Designing a nanobody against a GIY-YIG domain protein

The target is a GIY-YIG domain-containing protein from Bacillota.

Target sequence: MCYTYILKCSDGTYYTGWTNDLDKRLKAHNGGKSGAKYTRNRRPVTLVYYEEFQGKQEAMKREYAIKQLTRKEKENLIKENNMQQKDSQDTERGSEQNQNL

Starting nanobody, numbered sequentially along the chain: QVQLQESGGGLVQPGGSLRLSCAASGFTFSDHIMSWVRQAPGEGREWVSSILSGGTYKFYAKSVKGRFTIARDNVKNTLYLLMDSLKSDDTAVYYCAKMKGFTLSSAASWGQGTQVTVSS

All structures and binding changes here are computed predictions, and none has been checked by measurement.

The first variant is I33→W in CDR1, where isoleucine rests against the target's Y3 and Y50. Predicted binding is reduced. No reliable pose emerges, perhaps because tryptophan is too bulky to fit against the tyrosines. The starting design remains the baseline, the best so far.

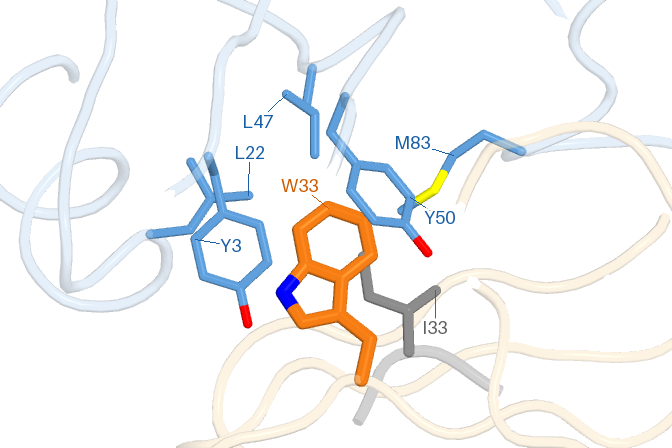
I33→W near target Y3 and Y50, with the old side chain gray, the new one orange and target residues blue. These views use one predicted model apiece and draw its polar contacts as dashes; the text goes by what most predictions agree on, which may be fewer bonds.

Y57→R replaces a CDR2 tyrosine that lies on the target's helical D23, L26 and K27 and hydrogen bonds to the K27 backbone. Predicted affinity is lower. The pose is uncertain, but flexible arginine may be a poor substitute for a flat ring here.

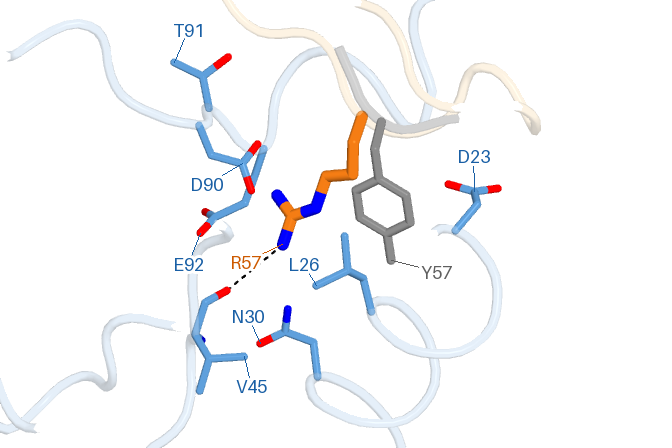
Y57→R beside target D23, L26 and N30.

I33→W/S53→Y/Y57→K/F59→M revisits both positions, adding S53, which has a backbone hydrogen bond to target D23, and F59, which contacts target L47. The combination is predicted to destabilize the complex. Without a dependable pose the cause is unclear, though W33 is already unfavorable alone.

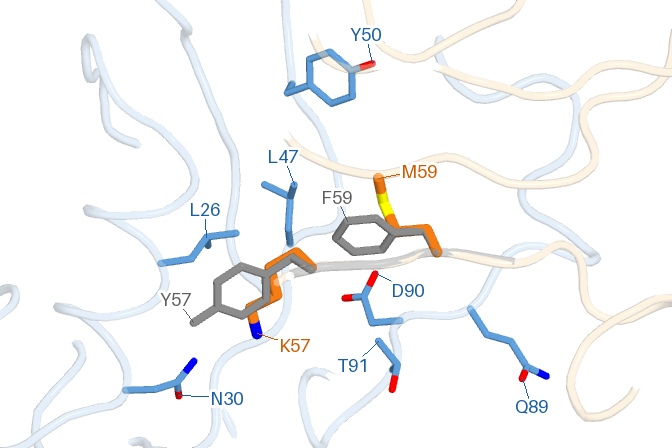
Y57→K and F59→M laid onto the earlier pose, near target L26, N30 and L47.

L52→K/T56→R puts positive charges into CDR2, where L52 sits against target L22 and D23, and T56 grazes target D23, G94 and Q99. The pair is predicted to diminish binding. The nanobody cannot be placed reliably; one possible cost is a charge beside the target's nonpolar L22.

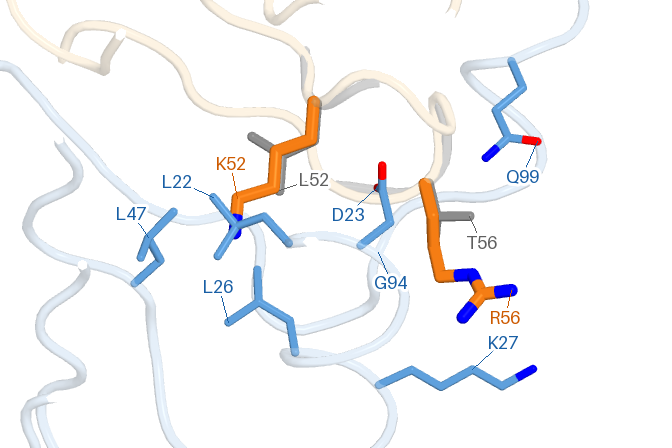
L52→K/T56→R laid onto the earlier pose, near target L22, D23 and K27.

T56→L/G101→I changes the same peripheral threonine and a CDR3 glycine whose backbone hydrogen bonds to target Y50. Predicted binding is reduced, with no convincing pose. Isoleucine may restrict a backbone shape that glycine allows, but the two effects cannot be separated.

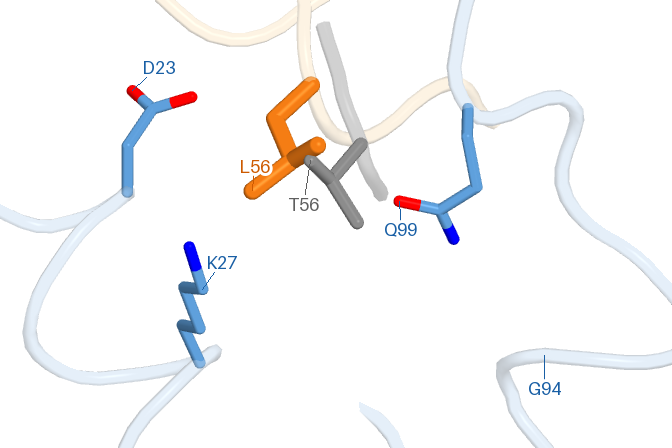
T56→L near target D23, G94 and Q99.

In I33→F/L104→R, the outgoing residues are the isoleucine on target Y3 and Y50 and a CDR3 leucine that brushes target Q84. This variant has lower predicted affinity. Its placement is unresolved, although crowding by an aromatic ring at 33 would agree with the tryptophan result.

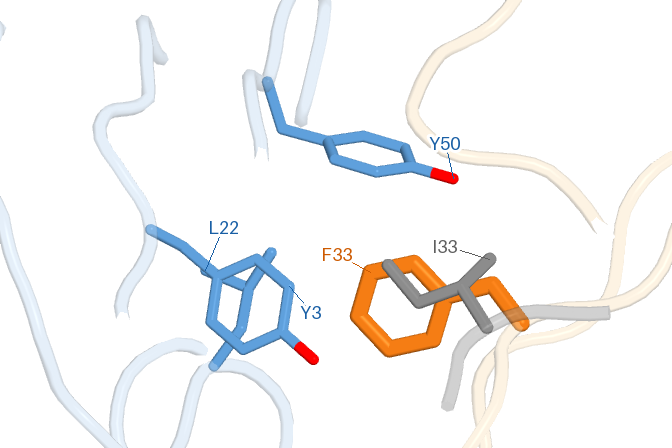
I33→F beside target Y3, L22 and Y50.

I33→P/S106→L changes that isoleucine again, along with a CDR3 serine that has no lasting contact. Predicted binding is improved, and this becomes the baseline. P33 keeps target Y3 and Y50, while L106 just reaches target Y50 and E51. The nanobody shifts, taking L52 off target D23 and framework A71 and L82 off target L101. Proline may steady CDR1 while fitting compactly, but either substitution could supply the gain.

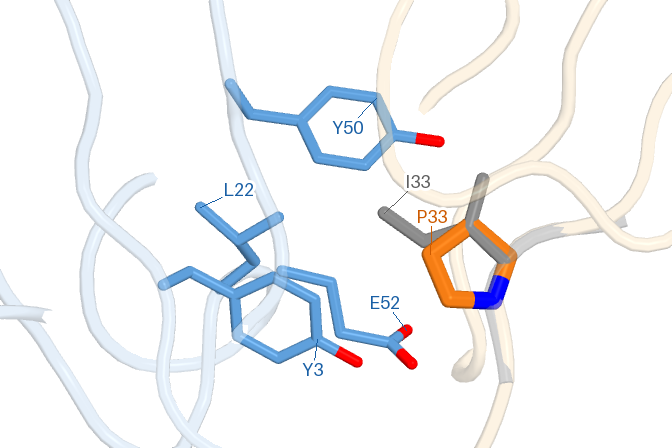
I33→P among target Y3, L22, Y50 and E52.

S53→A removes a hydroxyl from the residue whose backbone bonds to target D23. It is predicted to boost binding and joins the baseline. The pose adjusts and the bond survives, suggesting that the hydroxyl is dispensable, though the contacts do not explain why alanine does better.

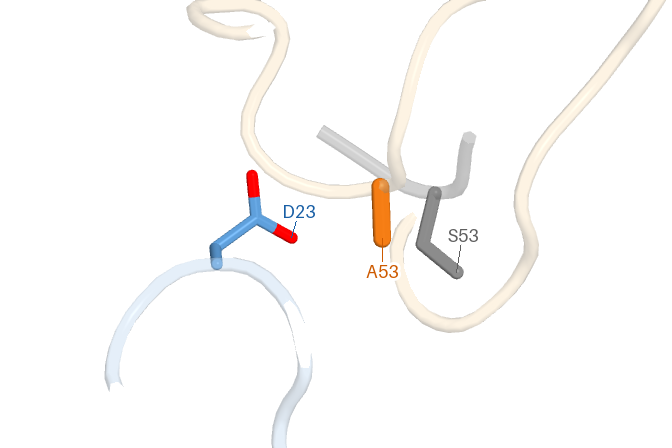
S53→A next to target D23.

T103→S trims a CDR3 threonine that now rests on target N81 and N82. Predicted binding is essentially unchanged, so the baseline keeps threonine. In a shifted pose, serine contacts N81 and forms a backbone-to-backbone hydrogen bond with it, perhaps offsetting the lost N82 contact.

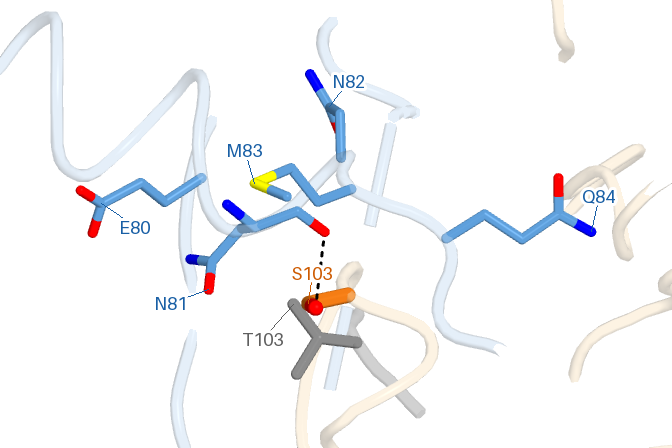
T103→S near target E80, N81 and N82.

D31→S/L52→I/F59→S/F102→L spans all three loops. D31 skims target Y3, L52 contacts target L22 and L47, F59 meets target L47 and L101, and F102 lies along the target's L47–Y50 strand. Predicted affinity is far lower, and no trustworthy pose is found. Removing two aromatic rings from that strand is a plausible cause, though neither loss is tested alone.

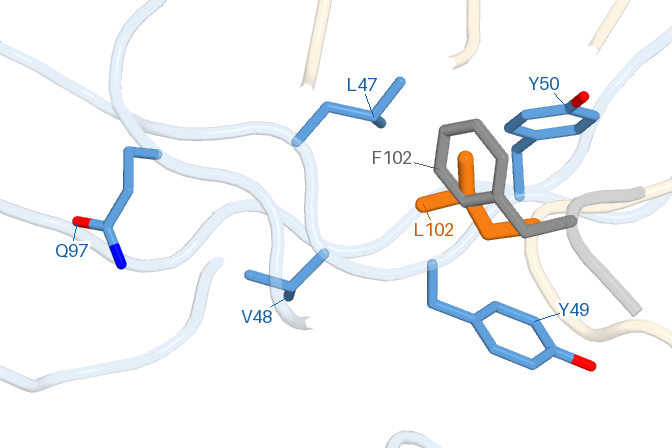
F102→L along target L47, V48, Y49 and Y50.

P33→V swaps the ring touching target Y3 and Y50 for a branched side chain. Predicted binding is sharply reduced. The pose moves, and valine retains only Y50. Since valine is also small and nonpolar, proline's particular shape or backbone constraint probably matters.

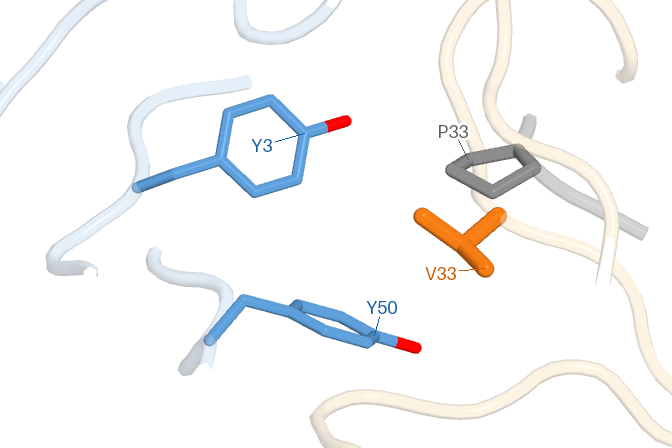
P33→V beside target Y3 and Y50.

Next comes Y57→H/K98→Y/T103→Q/L104→D. Y57 contacts target D23, L26 and L101 and bonds to the K27 backbone, and T103 sits on target N81 and N82. K98 only brushes target E52, as L104 does target N82 and Q85. The set is predicted to diminish binding. After a shift, H57, Y98 and Q103 hydrogen bond to target D23, E52 and the L77 backbone, respectively, while D104 has no steady partner. The new bonds may not repay the lost K27 bond and the cost of taking polar groups out of water.

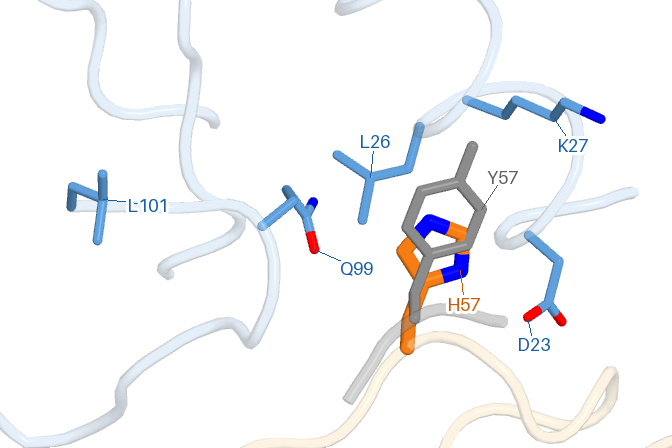
Y57→H near target D23, L26 and K27.

K100→R/F102→W enlarges two CDR3 residues: K100, which rests on target E52 and pairs with its backbone, and F102, which covers target L47–Y50. This is predicted to destabilize the complex severely. The pose changes, with R100 keeping the E52 contacts and W102 losing Y49. The larger side chains may fit the strands less well, but neither can be singled out.

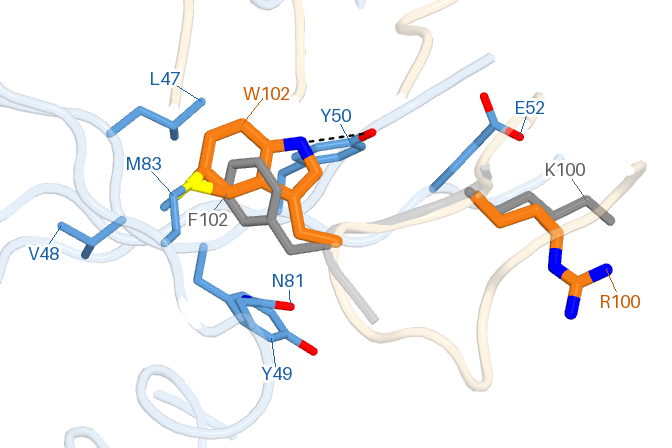
K100→R/F102→W near target L47–Y50 and E52, with the old binder laid onto the new pose.

P33→G removes the side chain facing target Y3 and Y50. Predicted affinity is much lower. Glycine gains a backbone hydrogen bond to target E52 but leaves both tyrosines, and the repositioned nanobody loses A53's bond to target D23 and K100's packing on E52. Lost surface and a looser loop probably both contribute.

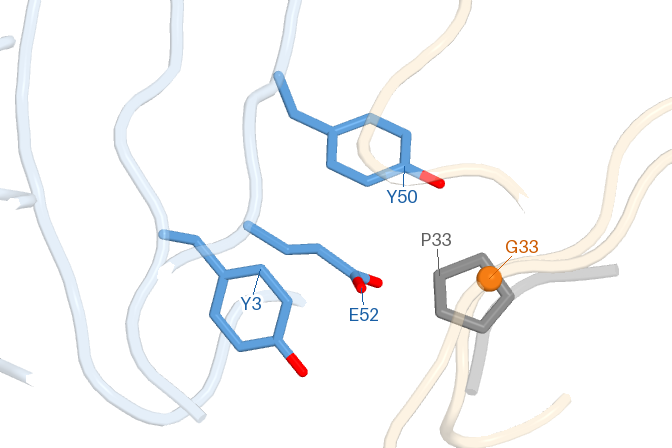
P33→G near target Y3, Y50 and E52.

M99→L/T103→S/A107→G/A108→G stays within CDR3. M99 lightly touches target Y50 and E52, T103 contacts target N81 and N82, and neither alanine has a regular partner. The variant is predicted to stabilize the complex and becomes the baseline. L99 remains a glancing contact and the glycines make no steady ones, but in the new pose S103 bonds to the target's E80 backbone and L106 settles on target E51. Serine alone makes little difference, so the other substitutions likely contribute, perhaps by letting the loop rearrange.

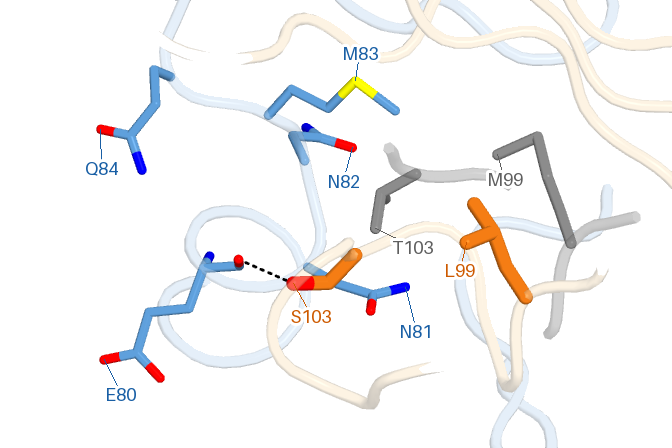
T103→S and M99→L, with target E80 through Q84.

P33→T/L106→S replaces the proline on target Y3 and Y50 and the leucine on target E51. Predicted binding is greatly reduced. T33 holds only Y50 and S106 has no stable contact. As the pose shifts, target E52 also loses a salt bridge with K98 and packing from K100. The result fits the other proline replacements, though losing leucine may add to it.

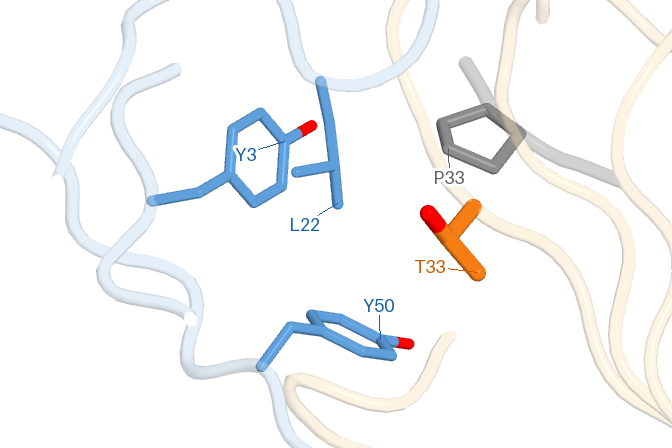
P33→T beside target Y3, L22 and Y50.

F59→H/K100→R alters the phenylalanine on target L47 and the lysine paired with target E52. Predicted affinity is far lower. Both positions keep their contacts in a shifted pose, and H59 even adds a hydrogen bond to the L47 backbone, so the contacts leave the drop unexplained. R100 appears in two strongly disfavored variants, but never alone.

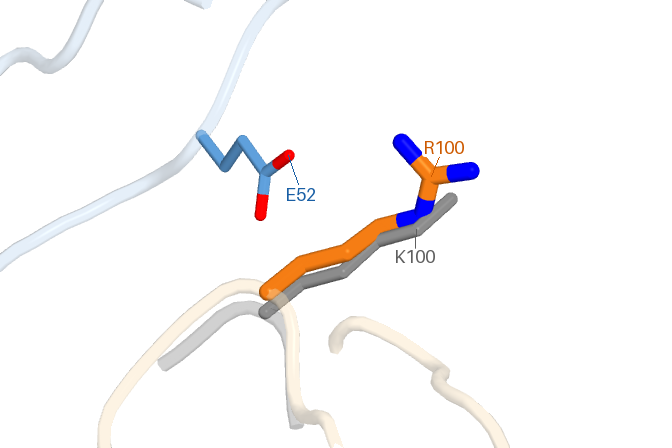
K100→R next to target E52.

The best design overall carries I33→P/S53→A/M99→L/T103→S/S106→L/A107→G/A108→G. Its predicted binding is greatly improved over the start, and its interface is modelled with confidence.

Final sequence: QVQLQESGGGLVQPGGSLRLSCAASGFTFSDHPMSWVRQAPGEGREWVSSILAGGTYKFYAKSVKGRFTIARDNVKNTLYLLMDSLKSDDTAVYYCAKLKGFSLSLGGSWGQGTQVTVSS

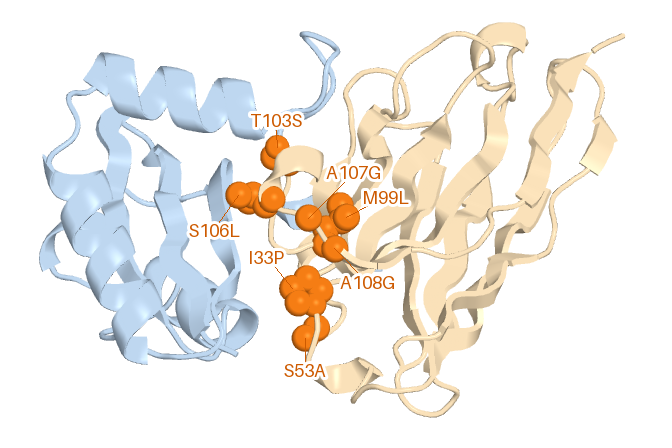
The final complex, with the target pale blue, the nanobody pale orange and side chains that differ from the start as orange spheres.

The predictions favor a binder that covers the target's strand residues Y3 and L47–Y50 with closely fitting nonpolar side chains. The clearest preference is proline at binder position 33, against target Y3 and Y50. Binder F102 lies along the strand, F59 meets target L47, and L52 bridges target L22 and L47. Every variant replacing any of these three fares worse, though always with several substitutions at once. On the neighboring helix, the predictions favor tyrosine at binder position 57 and alanine at 53, with the backbones of A53 and G54 bonding to target D23.

In CDR3, the favored arrangement has K98 forming a salt bridge with target E52, K100 pairing with that residue's backbone, L106 on target E51, and a small polar S103 at target E80 and N81. L99, G107 and G108 are supported only as part of a group. The predictions argue against tryptophan, valine or glycine at 33 and arginine at 57, and more tentatively against charge at 52 and arginine at 100. They also discourage giving up well-fitting aromatic side chains merely to add hydrogen bonds.